# Editing an antibody Fv against a VapC family toxin

The target is a type II toxin-antitoxin system VapC family toxin from Bacillota.

Target sequence: MRYMLDTNMCIYAQKNNTNVINAIKEHWQEGLCISSITLAELEYGVQASVNVNKNTIALAKFLTIVDVLPFDDGAAIEYGKICADLRKKVHR

Starting heavy (HC) and light (LC) chains, each numbered sequentially: VH: EVKLLESGGGLVQPGGSLKLSCAASGFTVTDYSMNWVRQAPGKGLEWIGEIVGEKGGTNYTPSLKDKFIISRDNAKNTLYLQMIKVRSEDTALYYCVREDFAEADIDSWGQGTLVTVSA VL: QAVVTQESALTTSPGETVTLTCRSSTGAIGYGQVANWVQEKPDHLFTGLIGGTINRLPGVPARFSGSLIGDKAALTITGAQTEDEAIYFCALIYKRRVVFGGGTKLTVL

The two are predicted to dock like this:
């Protein structure tokens, strides 16, 4: 697994944002993944949406190209490292 | 109008090599996932692999990885399938297939080119 | 690797509604698996019908629709016509691999 996607990138991918889709096309074979926490946020968004059926399919399309990391001790450690790194980059 | 035209099929001896072509028109091959699929006589469909993205990353059915090389000439808008050390079980119709990567739509098929591996 | 299961044959009559199904051995379709439906007519003429599990592809007659029914993908032909007699393949996309079902032979009598 080489690349971790956050919730916002997943949402842009599902909305066919050109820059995000092009980046996915160039990197999907290197391994794209999301945390199970990110998946839970995306599923909540689907269930809270106006058109649940349509958005269920949109999420399924996206999940054909990413792996979902199980949330365990190792995933919690990696999540903590990623969150700390992102806080340092907030000034971008 | 989207068109996919396969060529380069024919008779080949076991152990030989063959390179198939798929000329595409009506779209740019780098904007799509371009796929090869085959159908042996009396058999179902078997996905061989894809090439996608500007850089042309490839992905194959694992059991077929050492038998085929998928490549693309972006300037000619043409997809290729290199067959390596063919065997009798490689006798099949070979199809060029377009897929919309984001939608996961397999939306266009060529008419196929026949490869016959004769004993 | 996933095994994709389809009915081997179905018979219908002109004007009837018929539903073909597609099941994955690895789990429910719609959870990281996306179905496509492809029509094969003589002589080995393949035409895409449904992509993205639910999207009718351009030029495909409105009588064809794709859906999820429980854990399965479904192709429904509402008001079957004699020209719909064909073999219909389900193709599952999962982790950028494509696996085809064995095809359903639809007879329209």
């Amino acid at each position: 697994m080489r690349y971790m996607l956050d919730t916002n990138m997943c949402i842009y991918a599902q909305k066919n944002n050109t820059n995000v889709i092009n980046a996915i096309k160039e990197h999907w074979q290197e391994g794209l993944c999301i945390s199970s926490i990110t998946l839970a946020e995306l599923e909540y968004g689907v269930q809270a949406s106006v058109n649940v059926n349509k958005n269920t399919i949109a999420l399924a399309k996206f999940l054909t190209i990413v792996d979902v990391l199980p949330f365990d001790d190792g995933a919690a450690i990696e999540y903590g490292k990623i969150c700390a790194d992102l806080r340092k980059k907030v000034h971008r | 109008e989207v068109k996919l035209l396969e060529s380069g099929g024919g008779l080949v001896q076991p152990g030989g090599s063959l390179k198939l072509s798929c000329a595409a028109s009506g779209f740019t091959v780098t904007d799509y996932s371009m796929n090869w699929v085959r159908q042996a006589p009396g058999k179902g469909l078997e996905w061989i692999g894809e090439i996608v993205g500007e850089k042309g990353g490839t992905n194959y059915t694992p059991s077929l990885k050492d038998k085929f090389i998928i490549s693309r000439d972006n300037a000619k808008n043409t997809l290729y399938l290199q067959m390596i050390k063919v065997r009798s079980e490689d006798t099949a119709l070979y199809y060029c297939v377009r897929e919309d990567f984001a939608e996961a739509d397999i939306d266009s098929w060529g008419q196929g080119t026949l490869v016959t591996v004769s004993a | 690797q996933a095994v994709v299961t389809q009915e081997s044959a179905l018979t219908t009559s002109p004007g009837e509604t018929v539903t073909l199904t597609c099941r994955s051995s690895t789990g429910a379709i719609g959870y990281g698996q996306v179905a496509n439906w492809v029509q094969e007519k003589p002589d080995h003429l393949f035409t895409g019908l449904i992509g993205g599990t639910i999207n009718r592809l351009p030029g495909v007659p409105a009588r064809f629709s794709g859906s999820l029914i429980g854990d399965k993908a479904a192709l429904t032909i509402t008001g079957a016509q004699t020209e719909d007699e064909a073999i219909y393949f389900c193709a599952l996309i999962y982790k950028r691999r494509v696996v085809f079902g064995g095809g359903t032979k639809l007879t329209v009598l």

All structures and outcomes here are computed, with no experimental confirmation.

## Design 1

HC p.Glu103Lys with LC p.Tyr31Met/p.Gly32Leu likely gives a poorer binder than the incumbent, the starting design. HC Glu103 hydrogen-bonds to target Asn16 and forms a salt bridge with target Lys61, while both LC positions only graze the target. The variant has no reliable pose. Placing lysine opposite lysine plausibly causes repulsion, though no edit is isolated.

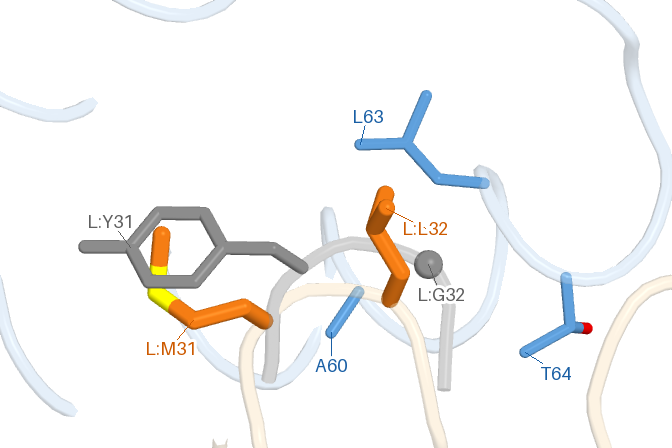
LC p.Tyr31Met/p.Gly32Leu near target Ala60, Leu63 and Thr64, with old side chains gray, new ones orange and target residues blue. Throughout, dashed lines are the polar contacts of just the one model drawn; some don't hold up in repeat predictions, and the text doesn't count them.

## Design 2

Relative to the incumbent, HC p.Gly57Ala/p.Ala104Lys with LC p.Gly32Gln is predicted to strongly favor complex formation. All three positions previously offer little contact. Now HC Ala57 rests against target Trp28, HC Lys104 against target Lys61, and LC Gln32 against target Leu63. HC Glu50 and LC Arg96 gain hydrogen bonds to Trp28, while backbone hydrogen bonds to target Lys25 and Glu26 disappear.

Added packing and better anchoring of Trp28 may outweigh those losses, but credit belongs to the set. This becomes the incumbent.

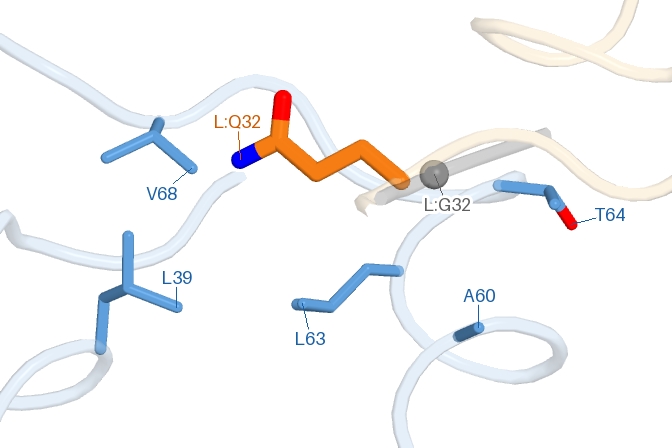
LC p.Gly32Gln with target Leu39, Ala60, Leu63, Thr64 and Val68.

## Design 3

The HC p.Phe101Ile variant's predicted affinity is far lower than the incumbent's. In CDR-H3, Phe101 spans target Ile21, Ile24, Lys25 and Trp28. With isoleucine, no dependable pose emerges. The smaller side chain may cover too little of this patch in the present background.

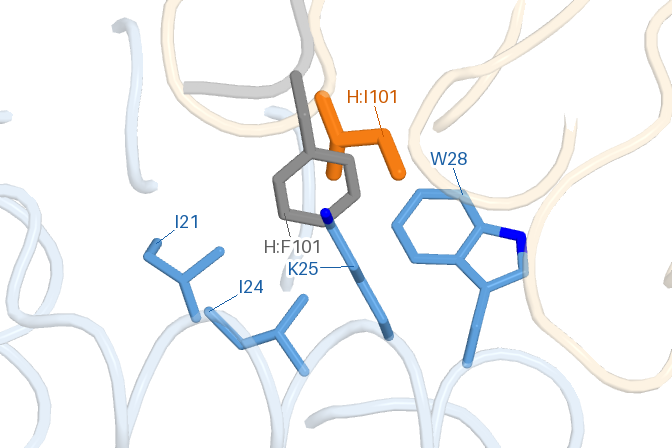
HC p.Phe101Ile with target Ile21, Ile24, Lys25 and Trp28.

## Design 4

The binder with HC p.Phe101Tyr and LC p.Gly30His/p.Tyr31Asp is expected to bind far less avidly than the incumbent. Tyrosine brings a hydroxyl to a largely nonpolar patch, and LC Asp31 puts an acid where tyrosine brushes target Glu43. LC His30 adds bulk near target Thr56 and Ala60. Any of these could contribute, but the pose is too uncertain to tell.

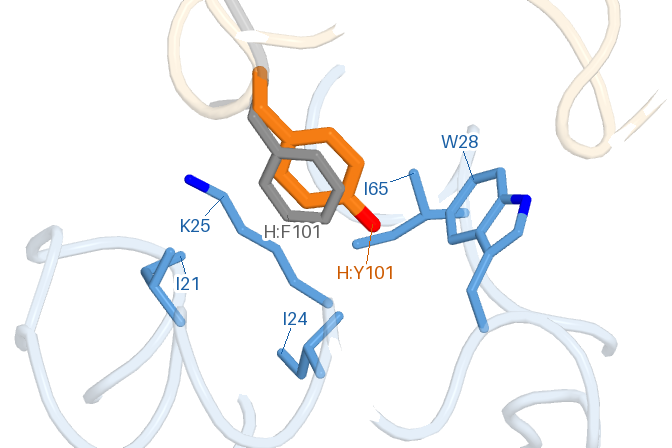
HC p.Phe101Tyr with target Ile21, Ile24, Lys25, Trp28 and Ile65.

## Design 5

Next come HC p.Ala57Phe and LC p.Val34Glu/p.Asn55Gln, and predicted affinity worsens sharply against the incumbent. HC Ala57 lies against target Trp28, LC Val34 against target Ala60 and Lys61, and LC Asn55 just reaches Lys61. The variant cannot be placed confidently. Burying a charge in valine's place is one possible cost among the three edits.

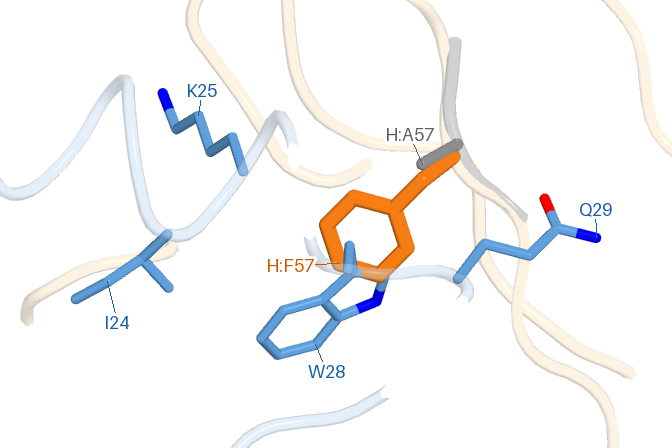
HC p.Ala57Phe, laid onto the earlier design's pose, with target Ile24, Lys25, Trp28 and Gln29.

## Design 6

Once HC p.Ala57Glu/p.Phe101Trp/p.Lys104Ala is introduced, the binder is modelled as much weaker than the incumbent. The edits put a charge beside target Trp28, enlarge the ring facing target Ile21 and Ile24, and remove the long side chain lying against target Lys61. Without a trustworthy pose, their effects remain inseparable.

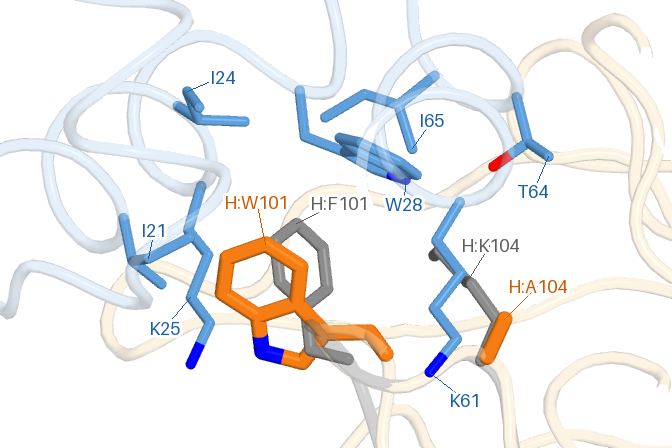
HC p.Phe101Trp/p.Lys104Ala, laid onto the earlier design's pose, with target Ile21, Ile24, Lys25, Trp28, Lys61, Thr64 and Ile65.

## Design 7

LC p.Arg97Thr likely leaves binding on par with the incumbent. Neither side chain at this CDR-L3 position contacts the target consistently, which probably explains the tolerance. Elsewhere, contacts with target Gln29 and Asn16 appear and HC Lys104 leaves target Lys61. The edit is not kept.

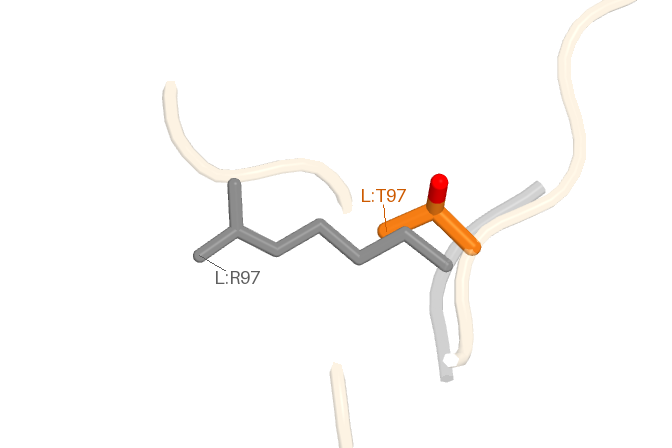
LC p.Arg97Thr, with no target residue close enough to draw.

## Design 8

Relative to the incumbent, HC p.Gly53Leu is predicted to disfavor complex formation. Leucine packs against target Lys25, which glycine only skims. However, HC Val52 loses Lys25, and HC Glu50 loses both its packing and its hydrogen bond with target Trp28. The bulk seems to shift CDR-H2, and new contacts with target Glu26 and Gln29 do not compensate.

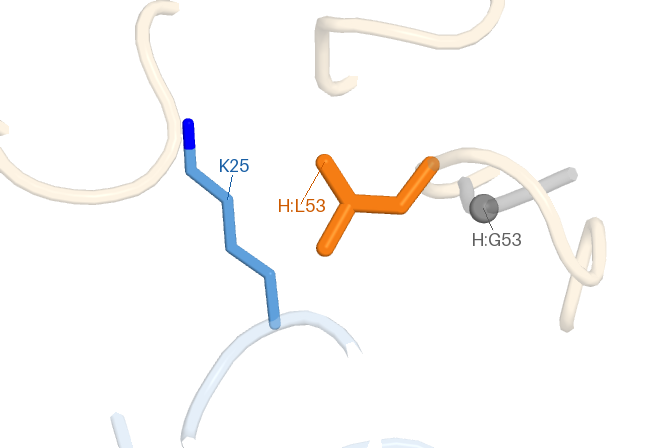
HC p.Gly53Leu with target Lys25, the old binder laid onto the new pose.

## Design 9

The HC p.Val52Phe variant's computed affinity is lower than the incumbent's. The ring meets the same target residues as valine, Lys25 and Trp28, while HC Phe101 trades target Ile21 for Ile65. Crowding is possible, but the contacts do not clearly explain the decline.

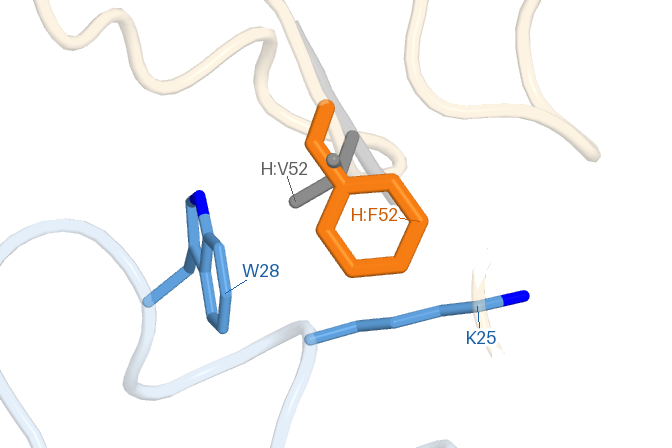
HC p.Val52Phe with target Lys25 and Trp28.

## Design 10

The binder with HC p.Gly53Asp/p.Ala57Phe and LC p.Gln32Tyr is expected to bind much less avidly than the incumbent. Each new side chain extends its contacts: HC Asp53 to target Lys25, HC Phe57 to target Gln29, and LC Tyr32 to target Leu39. Yet HC Glu50 releases target Trp28 and HC Val52 releases Lys25. These losses echo Design 8, suggesting that position 53 prefers glycine, although the other edits may contribute.

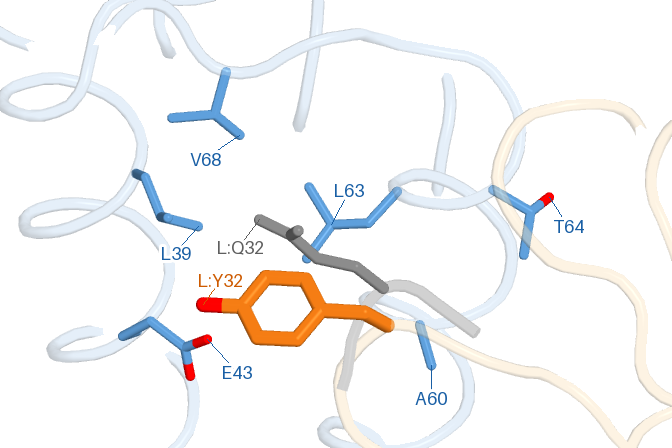
LC p.Gln32Tyr with target Leu39, Glu43, Ala60, Leu63, Thr64 and Val68.

## Design 11

With LC p.Asn55Asp, predicted affinity improves over the incumbent. In CDR-L2, asparagine makes only glancing contact with target Lys61, whereas aspartate forms a salt bridge. The edit adds a complementary charge at nearly constant size, which likely explains the gain. This becomes the incumbent.

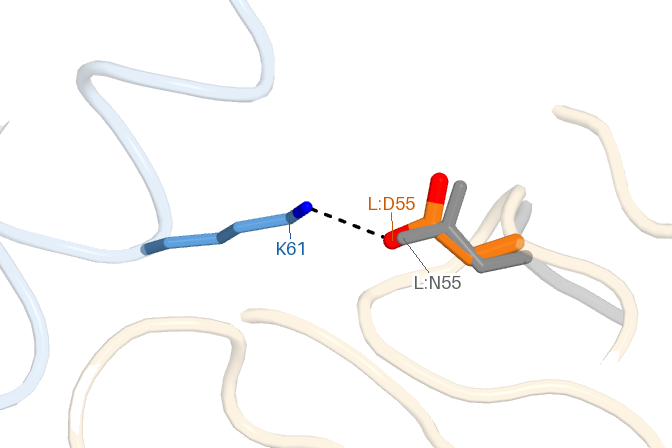
LC p.Asn55Asp with target Lys61.

## Design 12

Once HC p.Val52Tyr is introduced, the binder is modelled as weaker than the incumbent. Tyrosine retains valine's contacts with target Lys25 and Trp28, and HC Asp31 gains a salt bridge to Lys25. However, HC Glu50 and Ala57 both lose Trp28. Together with Design 9, this suggests that an aromatic ring is too bulky here.

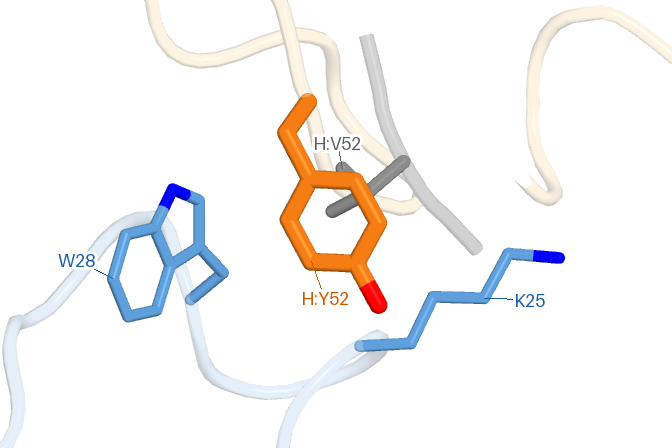
HC p.Val52Tyr with target Lys25 and Trp28.

## Design 13

HC p.Phe101Ile, now alongside LC Asp55, likely gives a better binder than the incumbent. Isoleucine keeps target Lys25 and Trp28 but gives up Ile21 and Ile24. HC Ala57 and Thr58 engage target Gln29, HC Ala102 reaches target Asn16, and LC Val34 loses target Thr64.

Only LC Asp55 distinguishes this variant from Design 3. Its salt bridge may steady the complex enough for a smaller side chain to let neighboring residues settle closer. This becomes the incumbent.

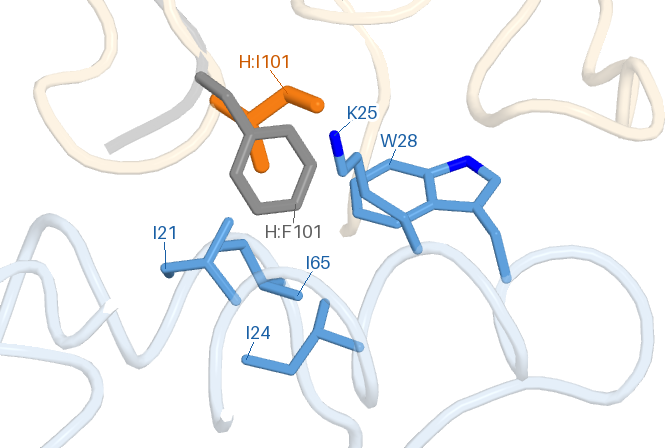
HC p.Phe101Ile with target Ile21, Ile24, Lys25, Trp28 and Ile65.

## Design 14

Relative to the incumbent, HC p.Ala57Ser/p.Lys104Phe with LC p.Tyr31Arg is predicted to strongly disfavor complex formation. HC Ser57 exchanges target Trp28 and Gln29 for a hydrogen bond and packing with Glu26. HC Phe104 spreads beyond target Lys61 to Lys25 and Ile65, while LC position 31 stays peripheral. HC Val52 and Ile101 lose Trp28, as does the HC Glu50 hydrogen bond. Loosening around that tryptophan is the probable cost, though no single edit can be blamed.

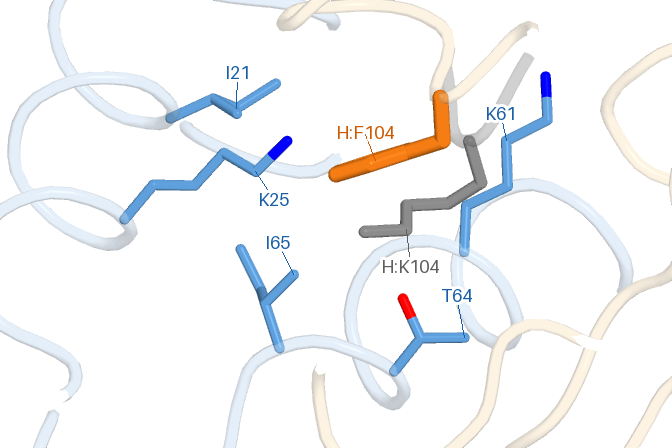
HC p.Lys104Phe with target Ile21, Lys25, Lys61, Thr64 and Ile65.

## Design 15

The LC p.Val34Met variant's predicted affinity is far lower than the incumbent's. In CDR-L1, valine sits against Ala60 and Lys61 on a target helix. Methionine yields no credible pose, as with the glutamate-bearing Design 5. The site may have no room for a longer side chain.

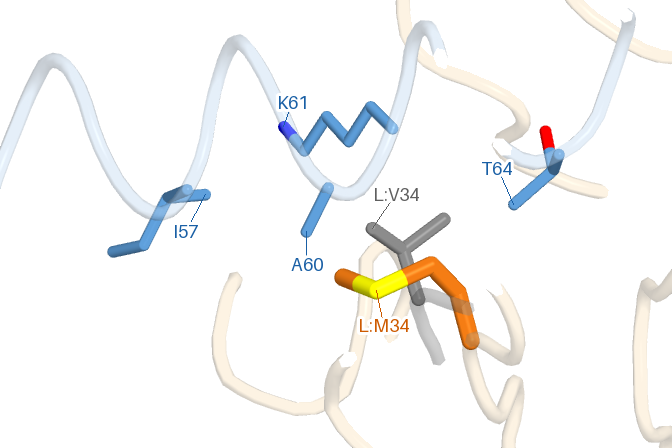
LC p.Val34Met with target Ile57, Ala60, Lys61 and Thr64.

## Final design

Design 13 is the overall best, with a confidently modelled interface and far better predicted binding than the start. It carries HC p.Gly57Ala/p.Phe101Ile/p.Ala104Lys and LC p.Gly32Gln/p.Asn55Asp.

Final sequences: VH: EVKLLESGGGLVQPGGSLKLSCAASGFTVTDYSMNWVRQAPGKGLEWIGEIVGEKGATNYTPSLKDKFIISRDNAKNTLYLQMIKVRSEDTALYYCVREDIAEKDIDSWGQGTLVTVSA VL: QAVVTQESALTTSPGETVTLTCRSSTGAIGYQQVANWVQEKPDHLFTGLIGGTIDRLPGVPARFSGSLIGDKAALTITGAQTEDEAIYFCALIYKRRVVFGGGTKLTVL

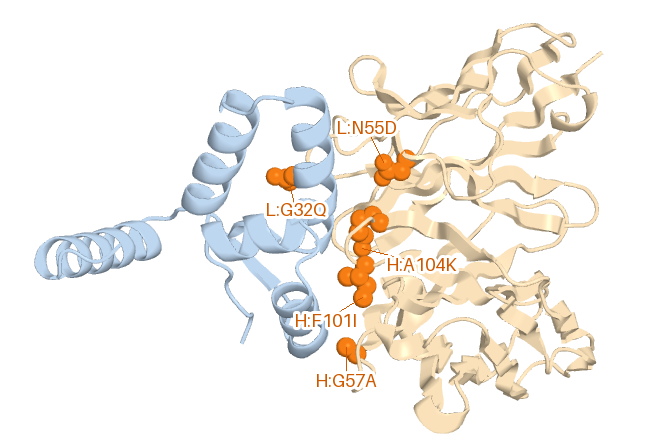
The final complex, with the target pale blue, the binder pale orange and side chains that differ from the start as orange spheres.

## What the target wants

The predictions favor enclosing target Trp28 with compact nonpolar side chains at HC Val52, Ala57 and Ile101, plus hydrogen bonds from HC Glu50 and LC Arg96. Isoleucine at HC 101 is favored only with LC Asp55 present; without it, phenylalanine does far better.

Target Lys61 suits acidic partners, HC Glu103 and LC Asp55, with HC Lys104 and the short LC Val34 packed alongside. On the same helix, LC Ile54 and Leu68 cover target Ile57, LC Gln32 meets target Leu63, and the backbones of LC Lys95 and Arg96 hydrogen-bond to target Thr64.

The predictions disfavor aromatics at HC 52, replacing HC Gly53, lengthening LC Val34 and, less certainly, reversing the charge at HC 103. Extra contacts do not pay off in the designs that loosen the hold on target Trp28.